The target is L-threonylcarbamoyladenylate synthase from Candidatus Ornithospirochaeta.

Target sequence: MADIIAYSPESAEEIGKRLRMGQVGILPCDTIYGLSAKVGECYAERLYEIKNRPQSKSFITLMTKEQLSASSLYVPSDLMQRWPAPLTAILKDKDGSTHAVRVPSDSFLQLVLPISGPIYSTSVNFSGEKSLLTFNDILPVFSSLVDFIVEAPDVKGGMASTLIDATQEPYKIIRQGAYII

Starting minibinder: MNKNMTEDEFLRAFKAFQETDDAEAYKELVEALGKEAVDILNMVGEDLTDEDALEAFRRYRASQ

Folding the sequences together gives this model.
């Protein structure tokens, strides 16, 4: 059964350390709860198994600007200037692969990410089902599947991030969220 | 490129590809949008509503 952790700035260090150790957790990720694990093939495999998600589908990666700058991704300078923002961009890596990334503006995530390193984030649902949005809906379904759940106030369900294909210019908007680009 | 694909045809093909990796659906999508666009939409397809997917289709078509 998952450990329940209070949602506060004081918990960010514990949460970051758990993620860095390879735990899978559910925590607030900008506009909704996110199912998260640190970046790495074996940690992604846990997320795919938990969700029954096809491995051809990617997860969004959350990171700080500093972590993004240190990465192997080709990051257009105008996007780097726009971040942090509710903007997810699909970028090319030096190895020719593509990745969906965001530098979140959320202050809680900005405390967690420097400790955890980059993390995957995906909706709290099984593949093909609607996202669960509240702690009370999430707990009975996912408590046996994850290592921890952060108990936060109900998220209002604001617009998802704006999602763009930034692998070539001009960028293509795939999903228009609240962020105007 | 197959510039005649309708929005209904796109959505049916995209959902068939998403759900079953249907090779004929993939071929039709690639003919309409190009391989790179289709692979990008597949990569994030679990995060898209039907309306999101249709809007992305419109935007990719307009840029060609």
């Amino acid at each position: 059964m998952a450990d329940i952790i209070a949602y506060s700035p004081e918990s960010a260090e514990e949460i970051g350390k758990r993620l860095r150790m390879g735990q899978v957790g559910i925590l607030p990720c900008d506009t909704i709860y996110g199912l998260s694990a640190k970046v790495g093939e074996c940690y992604a495999e846990r997320l795919y198994e938990i969700k029954n998600r096809p491995q051809s589908k990617s997860f969004i990666t959350l990171m700080t600007k500093e972590q993004l700058s240190a990465s192997s991704l080709y990051v257009p300078s105008d996007l780097m200037q726009r971040w942090p923002a509710p903007l997810t961009a699909i970028l090319k890596d030096k190895d020719g692969s593509t990745h969906a990334v965001r530098v979140p503006s959320d202050s809680f995530l900005q405390l967690v990410l420097p400790i955890s390193g980059p993390i995957y984030s995906t909706s709290v649902n099984f593949s093909g089902e609607k996202s669960l949005l509240t702690f009370n809906d999430i707990l009975p379904v996912f408590s046996s599947l994850v290592d921890f759940i952060v108990e936060a106030p109900d998220v209002k369900g604001g617009m998802a991030s704006t999602l763009i294909d930034a692998t070539q210019e001009p960028y293509k908007i795939i999903r228009q969220g609240a962020y105007i680009i | 490129m197959n510039k005649n694909m309708t929005e209904d045809e796109f959505l049916r093909a995209f959902k068939a590809f998403q759900e079953t990796d249907d090779a004929e659906a993939y071929k039709e999508l690639v003919e309409a949008l190009g391989k790179e666009a289709v692979d990008i939409l597949n990569m994030v397809g679990e995060d898209l509503t039907d309306e999101d997917a249709l809007e992305a289709f419109r935007r990719y078509r307009a840029s060609q």

Every structure and binding outcome here is a computed prediction, and none has been checked by experiment.

The first mutant, Asp47→Gln, is predicted to bind about as well as the starting design. Binder residue 47, in helix 3, hydrogen-bonds to the target's Arg175 through its backbone, so the bond survives the swap. Glutamine adds contact with the target's Ile60, while the binder's Met43 loses its hold on the target's Ser58. Gains and losses may cancel, and the starting design remains the baseline.

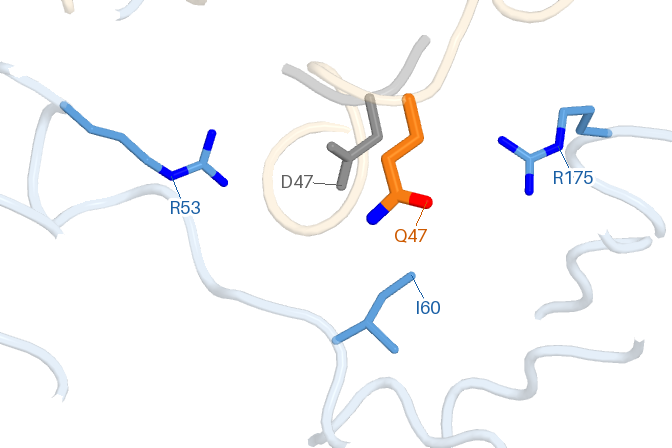
Asp47→Gln with the target's Arg53, Ile60 and Arg175, showing the old side chain in gray, the new one in orange and target residues in blue. Throughout, dashed lines are the polar contacts of just the one model drawn; some don't hold up in repeat predictions, and the text doesn't count them.

Gln18→Met + Asp52→Glu + Ala56→Gly is expected to reduce affinity sharply. Met18 settles against the target's Lys57 and Glu52 gains a salt bridge to its Arg175, but both Gly56 and the binder's Leu48 lose close contact with the target's Ile174. Uncovering that hydrophobic side chain, and putting a flexible glycine in helix 4, could outweigh the additions.

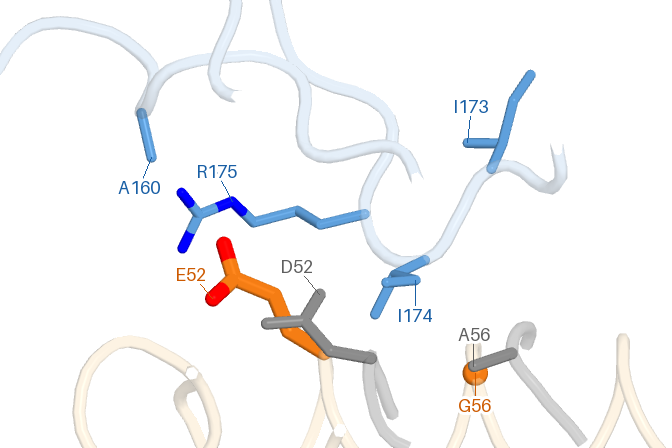
Asp52→Glu and Ala56→Gly with the target's Ala160, Ile173, Ile174 and Arg175.

With Asn42→Trp, the design is predicted to bind worse. The asparagine in helix 3 hydrogen-bonds to the target's Lys57, whereas tryptophan lies across Ser56 and Lys57 and bonds to the serine. Next door, the binder's Met43 loses its backbone bonds to the target's Ser58, suggesting that the bulky ring disturbs the fit along this polar loop.

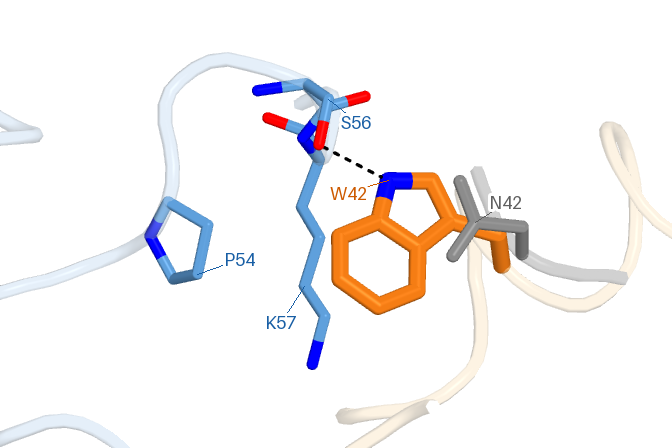
Asn42→Trp beside the target's Pro54, Ser56 and Lys57.

Leu48→Thr + Asp52→Trp + Arg59→Met is expected to reduce affinity greatly. The original residues, in helix 4 and the loop before it, rest on the target's Ile174, Arg175 and Ile173, respectively. All face the same strand, so replacing them together may undermine that edge of the interface. The mutant has no reliable docked position from which to judge the changes individually.

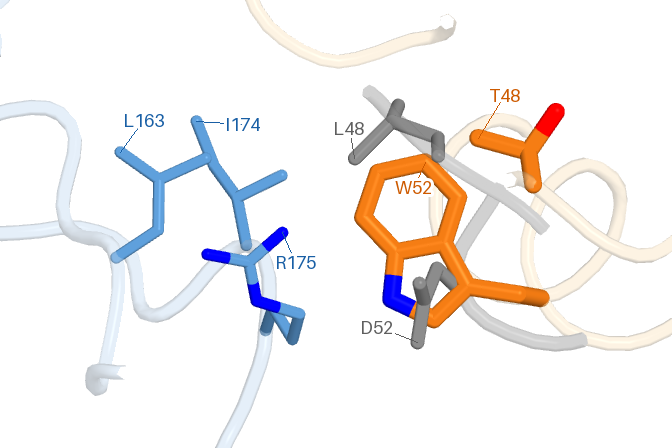
Asp52→Trp and Leu48→Thr with the target's Leu163, Ile174 and Arg175.

Next, Glu19→Asn + Glu46→Asp + Ser63→Glu is predicted to bind better. Residue 19 in helix 1, previously without a steady partner, now hydrogen-bonds to the target's Ser127 and Gly128 backbone. Residue 46 leaves the target's Lys57 and Ser127, forming salt bridges with Lys51 and Arg53 and hydrogen bonds with Thr122 and the Ser123 backbone. Glu63 reaches the target's Lys172 for a salt bridge that serine could not make.

Acidic side chains plausibly suit this basic surface, though the credit cannot be divided among the changes. This mutant becomes the baseline.

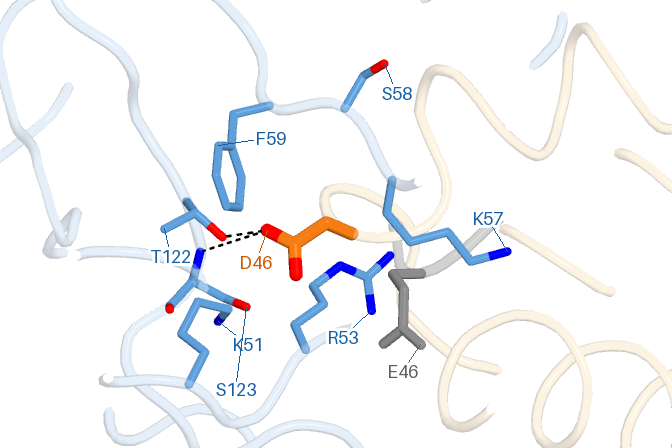
Glu46→Asp among the target's Lys51, Arg53, Lys57, Ser58, Phe59, Thr122 and Ser123.

Val44→Tyr + Arg59→Lys + Glu63→Lys is predicted to bind much worse. Val44 fits against the target's Ile90 and Leu163, while tyrosine spreads toward Ser58, Thr98, His99 and Ala100. The binder shifts, and helix 1 loses several hydrogen bonds. Lys59 only grazes the target's Ile173, and Lys63 gives up the salt bridge to Lys172. Crowding and charge repulsion are both plausible causes.

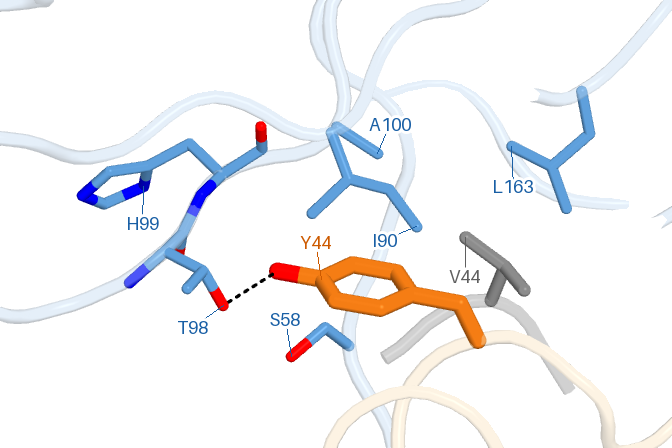
Val44→Tyr with the target's Ser58, Ile90, Thr98, His99, Ala100 and Leu163.

A large drop in affinity is expected for Phe17→Tyr + Leu41→His + Ala56→Arg. Tyr17 keeps its backbone bond to the target's Lys57, and Arg56 still meets the target's Ile174, which His41 no longer brushes. The binder's Gln18, Asn19 and Asn42 lose hydrogen bonds. A long, positive arginine may sit poorly on a hydrophobic spot near basic residues, but it is not tested alone.

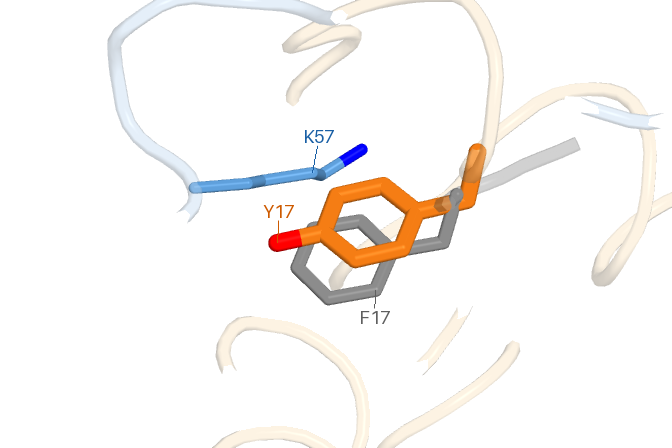
Phe17→Tyr beside the target's Lys57.

Leu41→Glu + Met43→Leu + Tyr60→Phe is predicted to bind far worse. In the baseline, Met43 lies against the target's Ser58, Thr98 and His99, while Leu41 and Tyr60 only skim the target. No dependable complex emerges for the mutant. Branching at 43 might spoil the fit, or a charge at 41 might unsettle the binder's own fold.

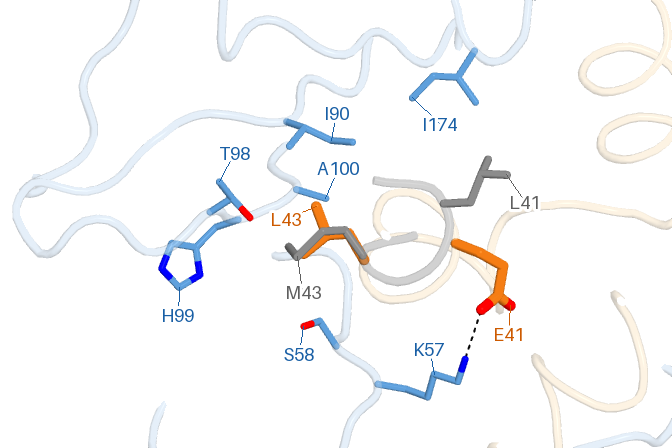
Met43→Leu and Leu41→Glu with the target's Lys57, Ser58, Ile90, Thr98, His99, Ala100 and Ile174.

Asp21→Glu is expected to reduce affinity substantially. Both versions of this binder loop residue touch the target's Pro54 and hydrogen-bond to Ser56, but only aspartate makes a salt bridge with Lys57. Nearby, the binder's Phe17, Gln18 and Asn19 also lose hydrogen bonds. The charge is unchanged, so the extra carbon probably misplaces the carboxylate and disturbs its neighbors.

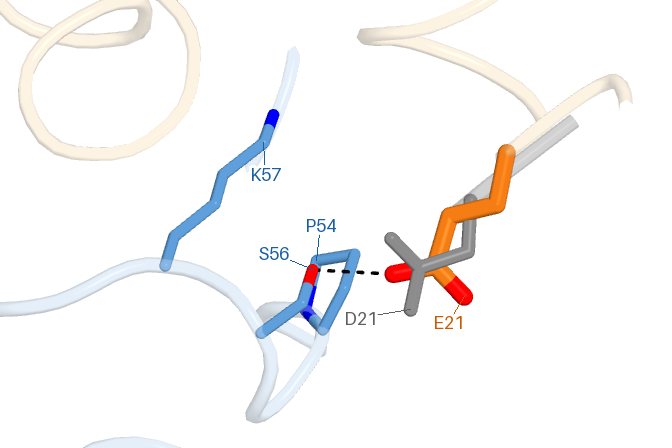
Asp21→Glu with the target's Pro54, Ser56 and Lys57.

The mutant Leu48→Ile is predicted to bind much worse. Either residue makes only glancing contact with the target's Leu163 and Arg175, so local contacts do not explain the result. Farther off, the binder's Gln18 and Asp46 lose bonds to the target's Arg53 and Ser123. Isoleucine branches closer to the backbone and might reshape the loop between helices 3 and 4.

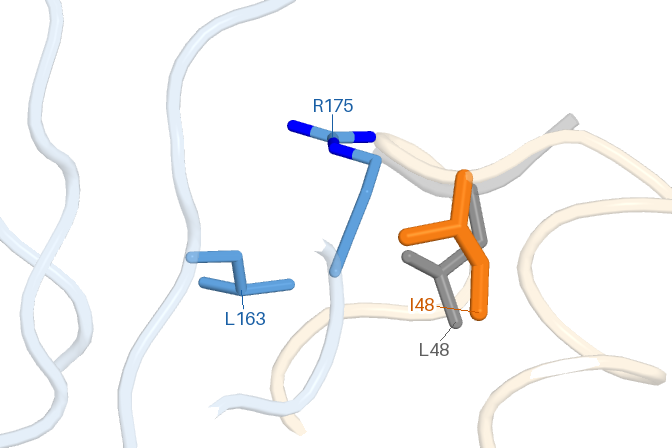
Leu48→Ile near the target's Leu163 and Arg175.

Asp47→Glu leaves predicted affinity essentially unchanged. Glutamate keeps the contact with the target's Ile60 and the backbone bond to Arg175, but drops the salt bridge that aspartate makes with that arginine in the current baseline. The bridge therefore seems dispensable, consistent with the earlier tolerance of glutamine. The baseline keeps Asp47.

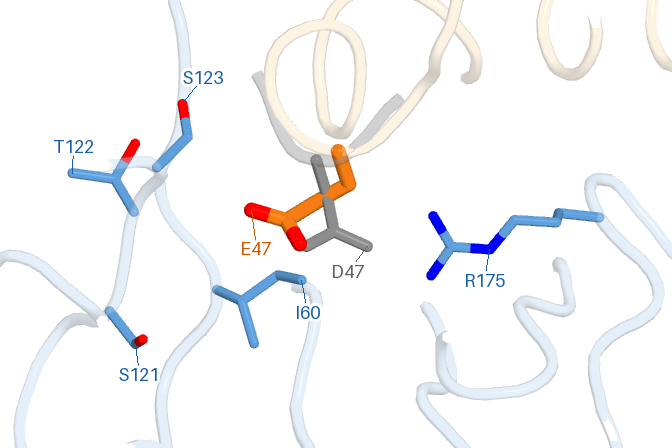
Asp47→Glu with the target's Ile60, Ser121, Thr122, Ser123 and Arg175.

Ile40→Ala + Met43→Gln + Asp47→Glu is expected to enhance affinity. Alanine withdraws from isoleucine's close contact with the target's Ile90, Asp165 and Ile174. Gln43 now touches Ile90 and hydrogen-bonds to the target's Ser58 and Thr98, whose hydroxyls suit an amide better than methionine's thioether. The binder's Val44 also reaches Ile174.

Since Glu47 alone makes little difference, the gain probably comes from position 40, position 43 or both. All three changes enter the baseline.

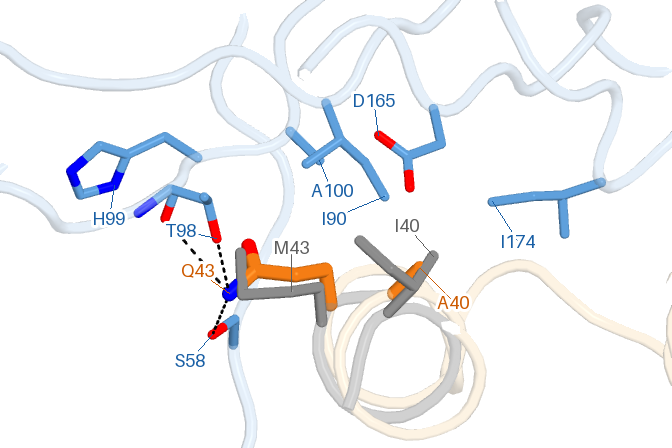
Met43→Gln and Ile40→Ala with the target's Ser58, Ile90, Thr98, His99, Ala100, Asp165 and Ile174.

For Asn19→Thr + Gln43→Tyr + Leu48→Lys, the prediction is far worse binding. The changes replace the amides that bond to the target's Ser127 and Gly128 and to its Ser58 and Thr98, and they put a positive charge near its Arg175. Any of these could be costly, but the mutant's placement is too uncertain to say which.

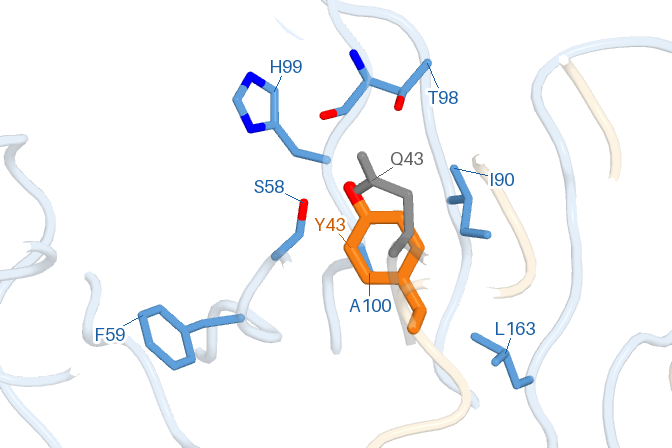
Gln43→Tyr with the target's Ser58, Phe59, Ile90, Thr98, His99, Ala100 and Leu163.

Phe17→Ser + Leu41→Val + Arg59→Met is expected to reduce affinity markedly. Ser17 retains the backbone bond to the target's Lys57, Val41 loses a faint contact with its Ile174, and residue 59 moves from its Ile173 to Lys172. The binder's Gln18 also lets go of the target's Arg53. Shrinking Phe17 and Leu41 may weaken the binder's core, which interface contacts would not reveal.

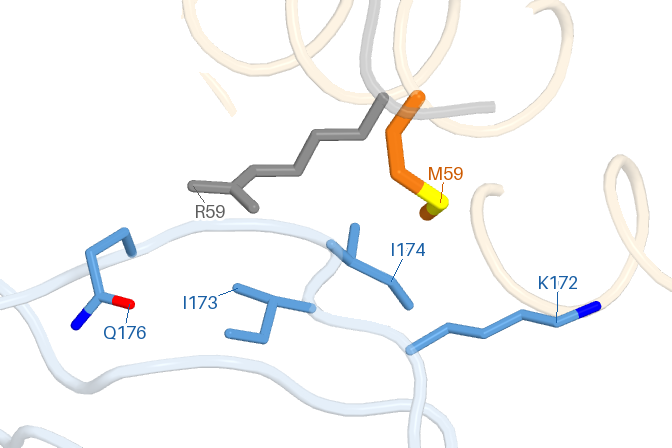
Arg59→Met with the target's Lys172, Ile173, Ile174 and Gln176.

With Asn42→Asp, the design is predicted to bind better. Asparagine hydrogen-bonds to the target's Lys57 and Ser56 backbone, while the similarly sized aspartate trades these for a salt bridge with Lys57. The binder's Asp21, Gln43 and Asp46 gain contacts too. Taken with the tryptophan result, this suggests that a compact negative group suits the site better than bulk. Asp42 joins the baseline.

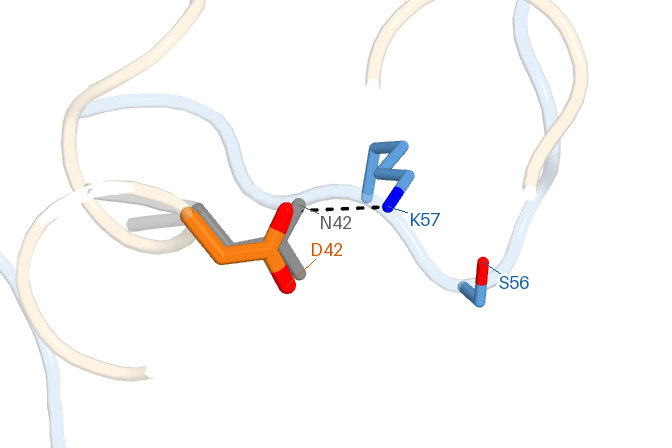
Asn42→Asp beside the target's Ser56 and Lys57.

Asp46→Asn + Glu47→Leu + Glu63→Asp is predicted to bind considerably worse. Asn46 keeps its bond to the target's Thr122 but loses the one to the Ser123 backbone. Leu47 adds contact with the target's Leu163, and Asp63 preserves the salt bridge to Lys172 with less close contact. Removing two negative charges from a basic region is a plausible cause, although these changes are not separated.

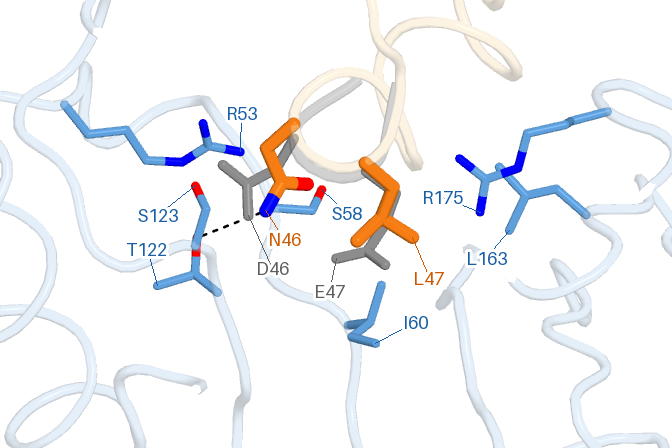
Asp46→Asn and Glu47→Leu with the target's Arg53, Ser58, Ile60, Thr122, Ser123, Leu163 and Arg175.

Glu47→Gly is expected to cause a steep loss of affinity. The backbone bond to the target's Arg175 remains, but the side chain resting on its Ile60 is gone. Aspartate, glutamine and glutamate are all tolerated here, so the likely problem is an empty space, a more flexible end to helix 3, or both.

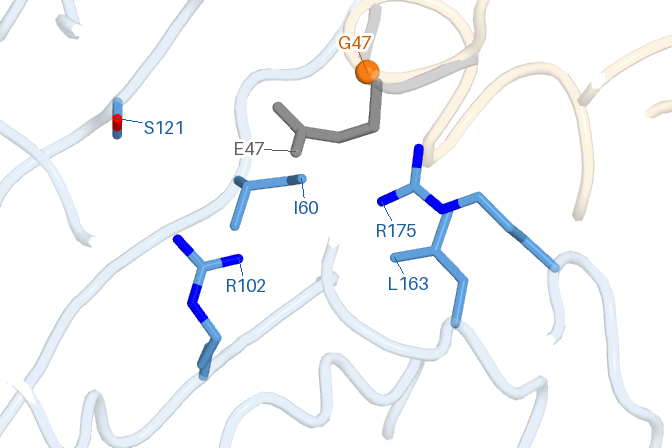
Glu47→Gly with the target's Ile60, Arg102, Ser121, Leu163 and Arg175.

The best design overall carries Glu19→Asn + Ile40→Ala + Asn42→Asp + Met43→Gln + Glu46→Asp + Asp47→Glu + Ser63→Glu. It is predicted to bind far better than the starting design, with a confidently modelled interface.

Final sequence: MNKNMTEDEFLRAFKAFQNTDDAEAYKELVEALGKEAVDALDQVGDELTDEDALEAFRRYRAEQ

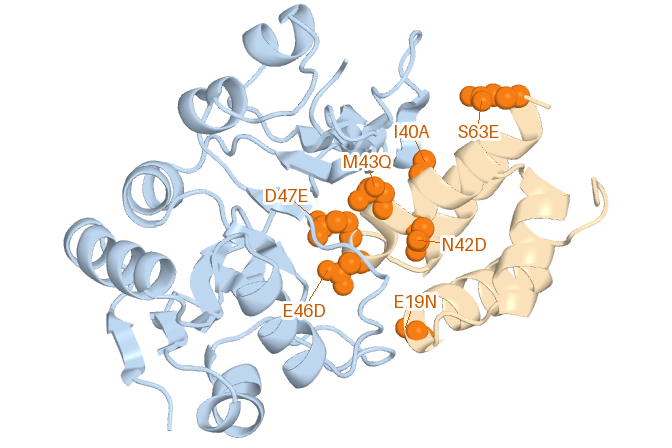
The final complex, with the target in pale blue, the binder in pale orange and side chains that differ from the start as orange spheres.

The predictions favor a binder that meets this target's basic residues with well-placed acids. The clearest cases are the binder's Asp21 and Asp42, both paired with the target's Lys57. The favored design also sets Asp46 against the target's Arg53, Thr122 and Ser123, Asp52 against Arg175, and Glu63 against Lys172. Amides appear to suit the hydroxyl-bearing patches, with the binder's Asn19 at Ser127 and Gln43 at Ser58 and Thr98, though both arrive alongside other changes.

Over the target's Ile90, Leu163 and Ile174, the predictions favor modest nonpolar side chains, namely the binder's Ala40, Val44 and Ala56, with its Arg59 lying along Ile173. Position 47 accepts an acid or an amide, and Leu48 is best retained. Single changes argue against glutamate at 21, tryptophan at 42, glycine at 47 and isoleucine at 48. Combined changes also caution, less directly, against aromatic rings at 43 or 44, new positive charges facing the target, and replacing Phe17 or Leu41.